# An antibody meets a DUF3081 protein

Let's begin with a phenylalanine. It sits in a loop beside a histidine and a glycine, between a helix and a tyrosine-bearing loop on our target, a DUF3081 domain-containing protein from Thalassotalea.

Here is the target: MENLIDNKLALTAFERITRLGEKTDTGYQFQGVSAWQDYDGYTCFLGYNDVTMTLMFHGKYDIEYSTSDSLKQFMKKINLICAD

And here is the starting antibody Fv: VH: DVQLQQSGAELVRPGASVKLSCKASGYTDIYYSFHWVKQTPVHGLEWIGAINILLEIAAYSQKFKGKATKTADKSSSTAYMELRSLTSEDSAVYYCTITFVDDAYFAYWGQGTLVTVSS VL: DIVMTQSPKSMSMSVGERVTLSCKASENIDDDLSWYQQKPEQSPKLLIYGASTRDTGVPDRFTGSGSATDFTLTLSSVQAEDLADYYCGQLHKMPATFGAGTKLELK

Structure prediction before any mutation:
């Protein structure tokens, strides 16, 4: 699944969610997608339902999901957030 | 390719502050972070912290929290680092370097800025 | 923090000799290891990234190998222009950390 994830797309989504979204207890939420950071600021997270994508500023990422359908829905949301 | 141009050498007194700059050119993509690295004979290369140009989010190594403050100007592709309350321990060459979002290595380095703190 | 340990601290050799430099990480860093060359009064220059991938323009005589915790940089035939300090560094986990370096001197 690594080839389905574009880090530039994810980072763009993170920027849009934090700029346009509503503040939450742990970060921001925009169009159903959550964005937050860890305590020290090195790691950024995107969340949608059971999907959590972890990304860093320097080439590392990970994605946790239950099913391939969950992943597909997450990618649809990310693409919609970045499209406009 | 990318070039990183750093500000000139600084000779300052203890207790003062300095603000160093690093300008990136030759690249138009905004998906990168500036990093600062201190070099001394005693400690070698030490990572100070980073600032992501797109997100404008800074991270600092624990050792340099309170000593260093990082800012960036996205429109000019320039990163800044202010070092405060200078002591002789801060005398060093300070490099800027960058990481791209897909790459876990420091591909390009600035020429370095020598900071000398003299009493 | 991940500690990077380099050996030897320095070495002298003749042009044409084969040299092997060691870098060991205190924990698994996969292949997130880079090698940098620093010539006198110059900034570091990337040589190898991903443990074994040469940066553009780096001569074939430089070969990186290893994974997890044990890494090596090999010069198959040292040239006069290879006089420099060599550092390994990791960006597997923040903070980024570097080895203390190996000084390569030509005799």
């Amino acid at each position: 699944m690594e080839n389905l994830i574009d880090n530039k797309l994810a980072l763009t989504a993170f920027e849009r969610i934090t700029r346009l979204g509503e503040k939450t207890d742990t970060g921001y939420q925009f169009q159903g997608v959550s964005a937050w950071q860890d305590y020290d600021g090195y790691t950024c997270f995107l969340g949608y339902n059971d999907v959590t994508m972890t990304l860093m500023f320097h080439g590392k990422y990970d994605i946790e999901y239950s099913t391939s359908d969950s992943l597909k829905q997450f990618m649809k949301k990310i693409n919609l957030i970045c499209a406009d | 390719d990318v070039q990183l141009q750093q500000s000139g050498a600084e000779l300052v007194r203890p207790g003062a502050s300095v603000k160093l700059s690093c300008k990136a050119s030759g690249y138009t993509d905004i998906y990168y972070s500036f990093h600062w690295v201190k070099q001394t004979p005693v400690h070698g290369l030490e990572w100070i912290g980073a600032i992501n140009i797109l997100l404008e989010i800074a991270a600092y190594s624990q050792k340099f929290k309170g000593k260093a403050t990082k800012t960036a100007d996205k429109s000019s592709s320039t990163a800044y680092m202010e070092l405060r309350s200078l002591t002789s321990e801060d005398s060093a060459v300070y490099y800027c370097t960058i990481t791209f979002v897909d790459d876990a290595y420091f591909a390009y380095w600035g020429q370095g800025t020598l900071v000398t703190v003299s009493s | 923090d991940i500690v990077m340990t380099q050996s030897p601290k320095s070495m002298s050799m003749s042009v044409g000799e084969r040299v092997t430099l060691s870098c060991k990480a205190s924990e698994n860093i996969d292949d997130d290891l880079s090698w940098y060359q620093q010539k006198p009064e110059q900034s570091p220059k990337l040589l190898i990234y991903g443990a074994s991938t040469r940066d553009t323009g780096v001569p074939d005589r430089f070969t990186g190998s290893g994974s997890a915790t044990d890494f090596t940089l090999t010069l198959s035939s040292v040239q006069a222009e290879d006089l420099a300090d060599y550092y390994c560094g990791q960006l597997h986990k923040m903070p980024a950390t570097f080895g203390a370096g190996t000084k390569l001197e030509l005799k």

Nothing here has been made or measured; the structures and binding effects are all predictions. Antibody residues carry HC or LC, for heavy or light chain, and are numbered sequentially along each chain. Unprefixed residues belong to the target, so our phenylalanine is Phe57. Each trial is compared with the working design, the best so far.

## The Phe57 loop and the neighboring helix

As for HC serine 33 to glycine with HC phenylalanine 100 to tyrosine, the antibody ends up binding worse in the prediction. Both original residues graze Phe57, in CDR-H1 and CDR-H3 respectively. Neither replacement keeps a steady contact, and HC Val101 slips off Asn7.

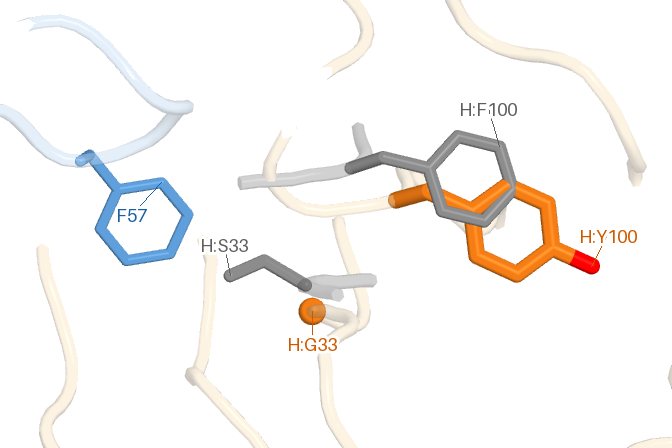
HC serine 33 to glycine and HC phenylalanine 100 to tyrosine near Phe57, with old side chains gray, new ones orange and target residues blue. Throughout, dashed lines are the polar contacts of just the one model drawn; the text goes by what most predictions agree on, which may be fewer bonds.

By the calculation, HC tyrosine 31 to leucine with HC isoleucine 57 to leucine appears to compromise binding badly. HC Tyr31 normally rests on the helix at Lys8 and Leu11 and hydrogen-bonds to Thr12, while HC Ile57 touches Gln37 and Phe57. The variant has no reliable placement, so we cannot read its contacts.

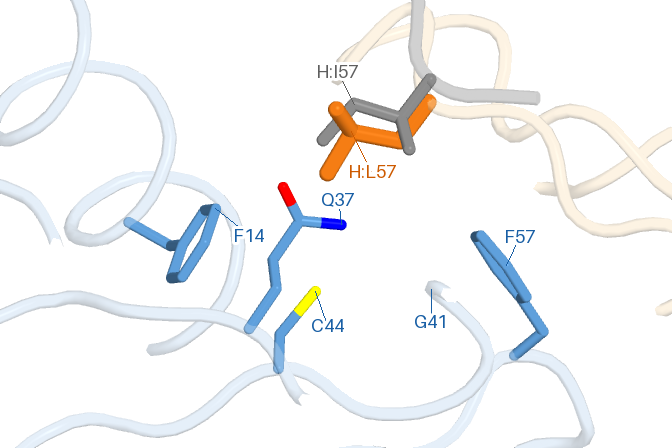
HC isoleucine 57 to leucine, with Phe14, Gln37, Cys44 and Phe57.

When HC tyrosine 31 to phenylalanine and HC isoleucine 57 to arginine go in, predicted binding holds steady. The ring keeps Lys8 but loses Leu11 and Thr12. Arginine trades packing for a hydrogen bond to Gln37, so gains and losses may cancel.

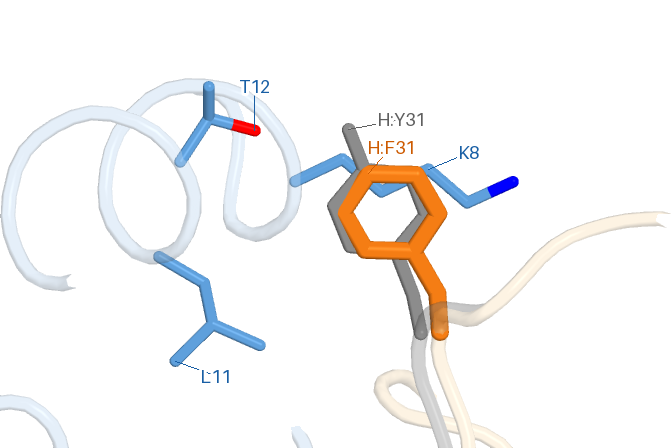
HC tyrosine 31 to phenylalanine beside Lys8, Leu11 and Thr12.

The thing to know about HC tyrosine 31 to phenylalanine with HC glutamate 56 to glycine is that it leaves the modelled interaction about the same. HC position 56 has no lasting contact either way, so the Thr12 hydrogen bond seems dispensable in this setting.

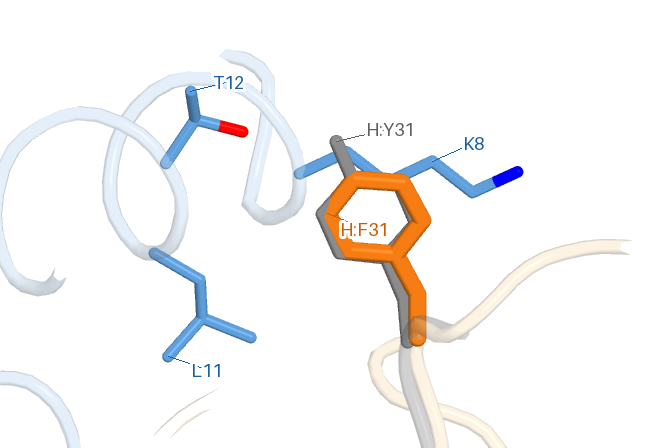
HC tyrosine 31 to phenylalanine, with Lys8, Leu11 and Thr12.

HC serine 33 to tyrosine with LC aspartate 32 to tyrosine leaves the predicted hold much as it was. One ring reaches Phe57; the other lies against Lys60 but gives up the salt bridge. We are still on the starting design.

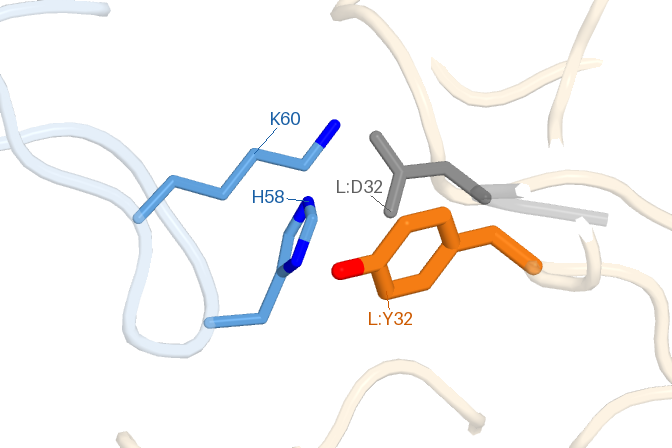
LC aspartate 32 to tyrosine near His58 and Lys60.

## The surface between helix and loop

As for HC serine 33 to glutamate with HC asparagine 52 to tryptophan, the antibody is predicted to bind better. Where asparagine touches only Phe57, the tryptophan in CDR-H2 spans Leu11, Cys44, Leu55, Met56 and Phe57, plausibly burying a broad hydrophobic patch. Glutamate leans on Phe57 and hydrogen-bonds to the His58 backbone. We cannot split the credit, and both edits join the working design.

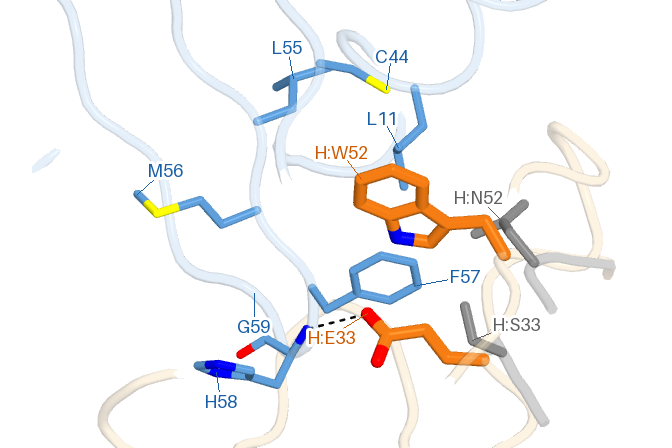
HC asparagine 52 to tryptophan and HC serine 33 to glutamate among Leu11, Cys44, Leu55, Met56, Phe57 and His58.

In the model, HC tyrosine 31 to methionine with HC isoleucine 57 to leucine appears to undermine binding severely. Methionine keeps Lys8 but loses Thr12. HC Ile57 now touches Phe14, Gln37 and Cys44, and leucine, branching farther from the backbone, misses Cys44. The salt bridge from HC Asp29 to Lys8 also goes.

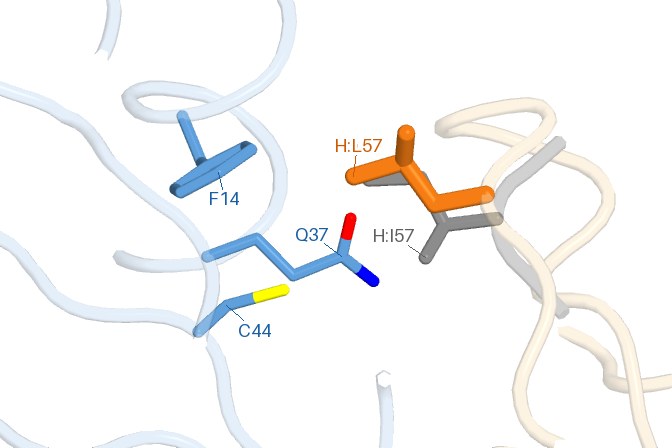
HC isoleucine 57 to leucine beside Phe14, Gln37 and Cys44.

When we introduce HC glutamate 33 to leucine and HC leucine 55 to valine, computed binding declines. Leucine keeps Phe57, but its side chain cannot hydrogen-bond to His58. The shorter valine retains Glu15 and loses Leu11 and Phe14, probably leaving that surface less well covered.

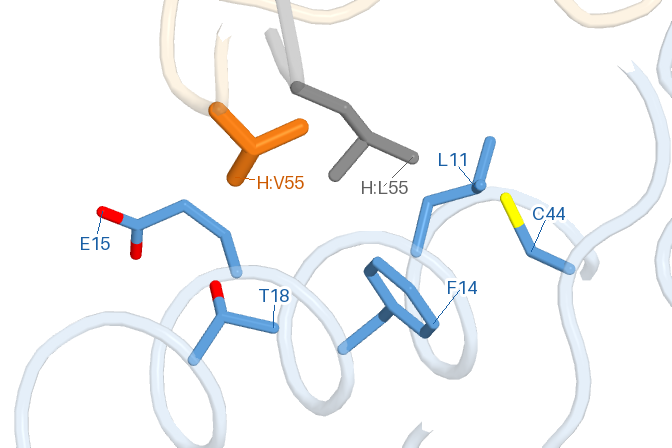
HC leucine 55 to valine near Leu11, Phe14 and Glu15.

What matters about HC glutamate 33 to arginine with HC aspartate 102 to tyrosine is that it greatly weakens the predicted interaction. Arginine bonds to the backbone of Phe57 instead of His58. Tyrosine swaps a hydrogen bond with Asn7 for one with Asp6, and lies against Asn7 and Lys8. But HC Trp52 loses Cys44 and Leu55, which may outweigh those additions.

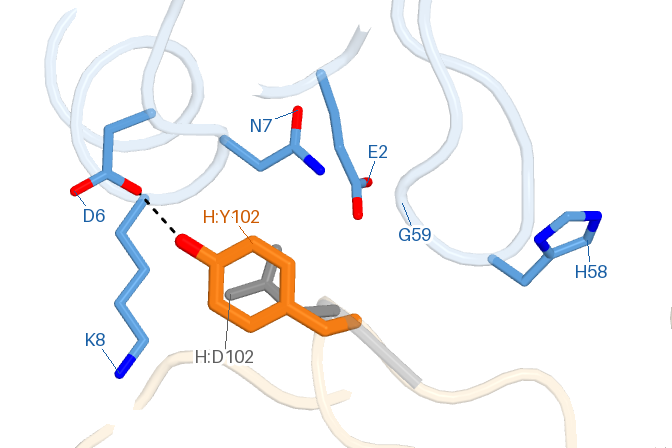
HC aspartate 102 to tyrosine near Asp6, Asn7 and Lys8.

HC tyrosine 31 to tryptophan with HC glutamate 33 to tryptophan leaves the modelled hold far looser. The rings reach Lys8, Leu11 and Phe57, but the hydrogen bonds to Thr12 and His58 vanish. HC Trp52 lets go of Cys44, Leu55 and Met56, perhaps through crowding.

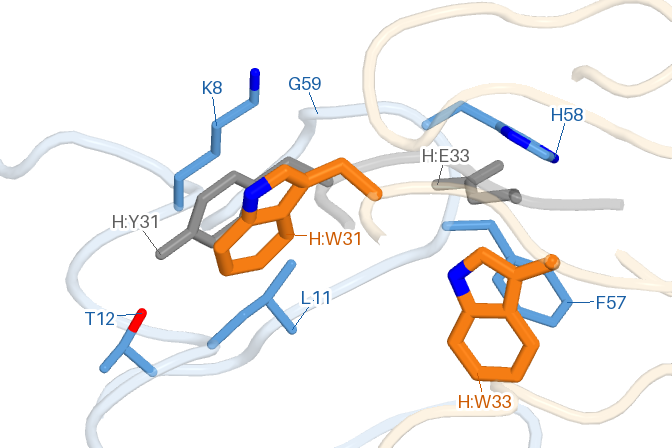
HC tyrosine 31 to tryptophan and HC glutamate 33 to tryptophan, with Lys8, Leu11, Thr12, Phe57 and His58.

## The helix face and the light chain

As for HC tyrosine 31 to phenylalanine with LC proline 95 to threonine, predicted binding ends up worse. The ring gains Leu11 and loses Thr12, while threonine brushes His58 instead of Tyr42. Phenylalanine was tolerated earlier, so the cost may come from the CDR-L3 edit or the changed background.

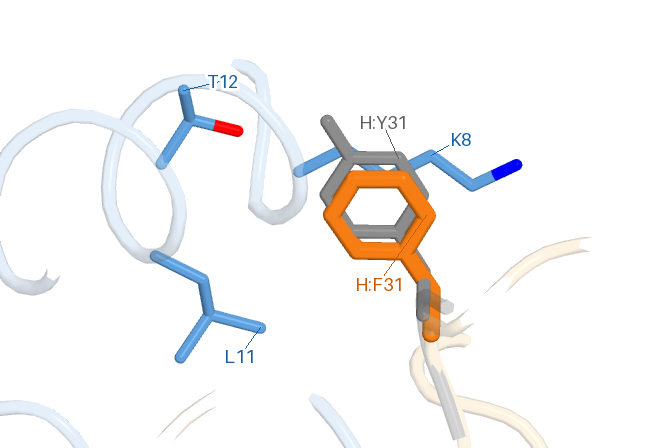
HC tyrosine 31 to phenylalanine against Lys8, Leu11 and Thr12.

Computationally, HC tyrosine 31 to tryptophan with LC histidine 92 to arginine appears to damage binding heavily. Tryptophan again trades Thr12 for Leu11. Where histidine skims His58 and Lys60, arginine puts a positive charge beside that lysine, which likely repels it.

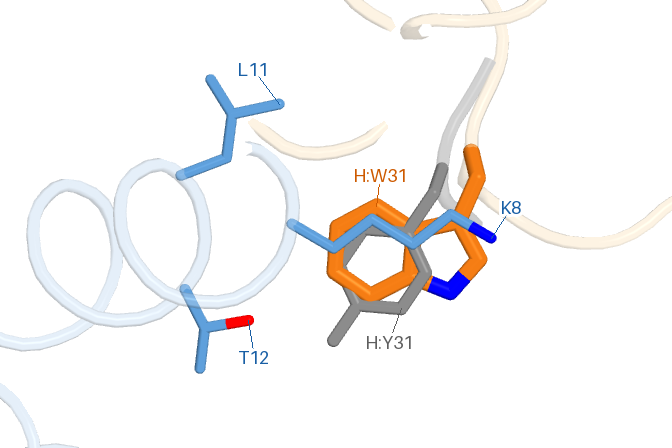
HC tyrosine 31 to tryptophan beside Lys8, Leu11 and Thr12.

When HC isoleucine 57 to leucine and LC aspartate 32 to glutamine enter the working design, expected binding falls. Leucine again misses Cys44, and neutral glutamine reduces the Lys60 salt bridge to a hydrogen bond. Either could contribute.

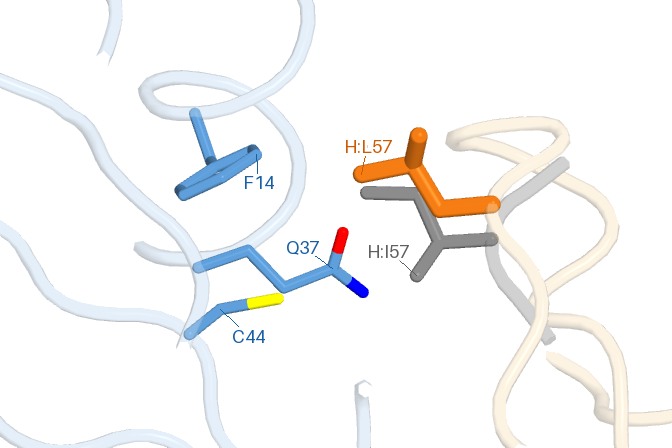
HC isoleucine 57 to leucine, with Phe14, Gln37 and Cys44.

## Around Gly59 and Lys60

The point about HC aspartate 29 to leucine with HC valine 101 to phenylalanine is that it weakens the computed interaction. Leucine forfeits the Lys8 salt bridge. Phenylalanine touches Asn7, Lys8 and Gly59, but loses valine's Leu11 contact and its backbone hydrogen bond with Gly59. The ring may be too bulky for that close approach.

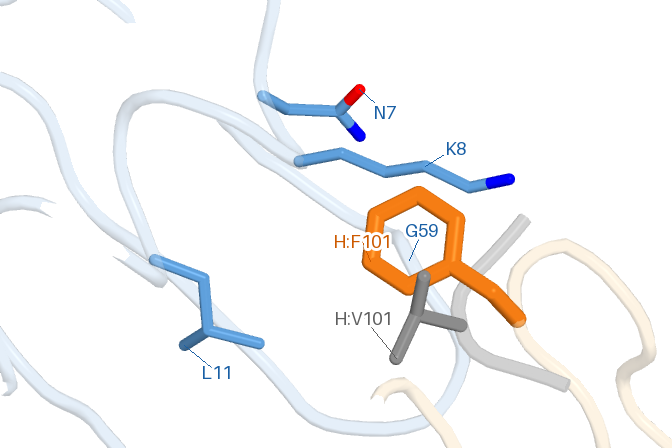
HC valine 101 to phenylalanine among Asn7, Lys8, Leu11 and Gly59.

HC glutamate 33 to tyrosine with LC aspartate 32 to glycine leaves the predicted grip looser. Tyrosine keeps Phe57 without the His58 hydrogen bond, and glycine abandons Lys60. HC Trp52 again loses Cys44, Leu55 and Met56, suggesting that a ring tolerated beside HC Asn52 fits poorly beside tryptophan.

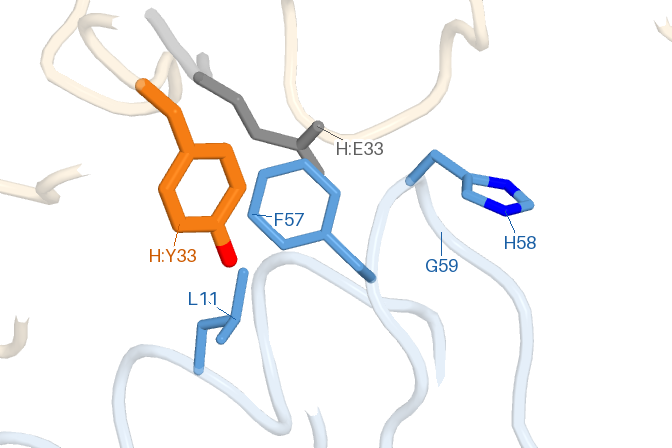
HC glutamate 33 to tyrosine near Leu11, Phe57, His58 and Gly59.

As for HC tyrosine 31 to tryptophan with HC valine 101 to tyrosine, the antibody ends up binding far worse in the model. The new tyrosine hydrogen-bonds to Asn7, but the bonds to Thr12 and the Gly59 backbone disappear. Two enlarged side chains now press on Lys8, possibly crowding it.

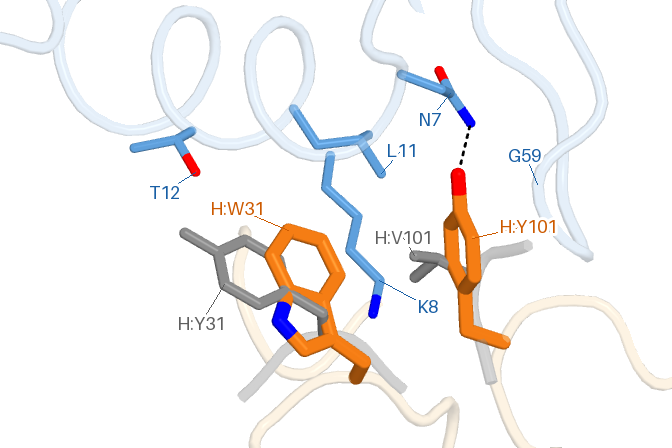
HC valine 101 to tyrosine and HC tyrosine 31 to tryptophan, with Asn7, Lys8, Leu11, Thr12 and Gly59.

## From Lys60 back to CDR-H2

By prediction, HC alanine 50 to glutamine with LC aspartate 32 to glutamate appears to compromise binding sharply. Glutamate preserves the Lys60 salt bridge. Alanine sits against Phe57, whereas glutamine only grazes it, and HC Trp52 loses Phe57 too. I would suspect a lack of room for glutamine, though neither edit is tried alone.

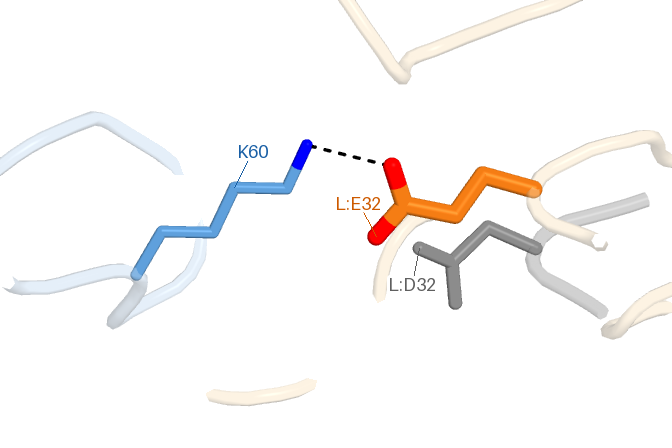
LC aspartate 32 to glutamate beside Lys60.

When HC leucine 55 to isoleucine and HC threonine 99 to valine are introduced, predicted binding improves. Isoleucine keeps Phe14 and Glu15 but drops Leu11, and valine gives up threonine's contact with His58. The contacts do not explain this gain. Both edits are carried forward.

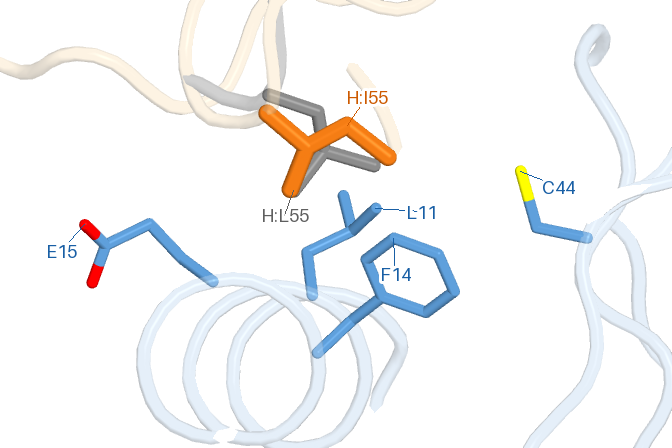
HC leucine 55 to isoleucine near Leu11, Phe14, Glu15 and Cys44.

## The whole interface

That gives us our best design, carrying HC Glu33, HC Trp52, HC Ile55 and HC Val99. It is predicted to bind far better than the start, with moderate confidence in the interface.

Here is its sequence: VH: DVQLQQSGAELVRPGASVKLSCKASGYTDIYYEFHWVKQTPVHGLEWIGAIWILIEIAAYSQKFKGKATKTADKSSSTAYMELRSLTSEDSAVYYCTIVFVDDAYFAYWGQGTLVTVSS VL: DIVMTQSPKSMSMSVGERVTLSCKASENIDDDLSWYQQKPEQSPKLLIYGASTRDTGVPDRFTGSGSATDFTLTLSSVQAEDLADYYCGQLHKMPATFGAGTKLELK

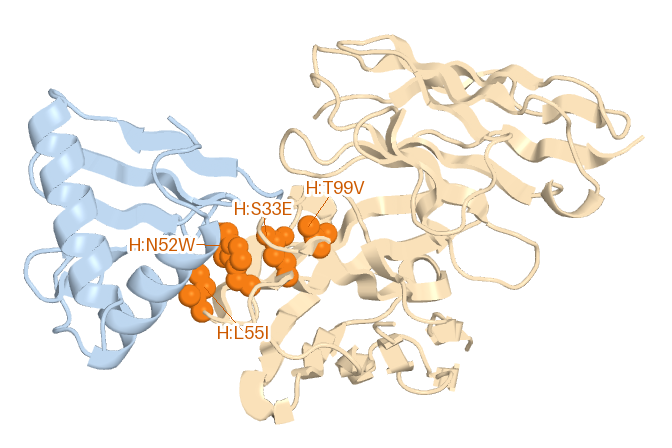
The final complex, with the target pale blue, the antibody pale orange and side chains that differ from the start as orange spheres.

So what does this target want? Remembering that every edit came with a partner, the predictions favor a hydrophobic center: a large aromatic at HC 52 covering Leu11, Cys44, Leu55, Met56 and Phe57, a small alanine at HC 50, and isoleucines at HC 55 and HC 57 against Phe14. They favor glutamate at HC 33 beside Phe57, although its His58 hydrogen bond is absent from the final model.

Around that center, they favor tyrosine at HC 31 for Lys8 and Thr12, compact valine at HC 101 for the Gly59 backbone, and aspartate at LC 32 for Lys60. HC Trp47, LC Met94 and LC Pro95 supply nonpolar contact with Tyr42.

They disfavor tryptophan or aliphatic residues at HC 31, leucine at HC 57, rings at HC 101, positive charge near Lys60, and bulky neighbors that unsettle HC Trp52.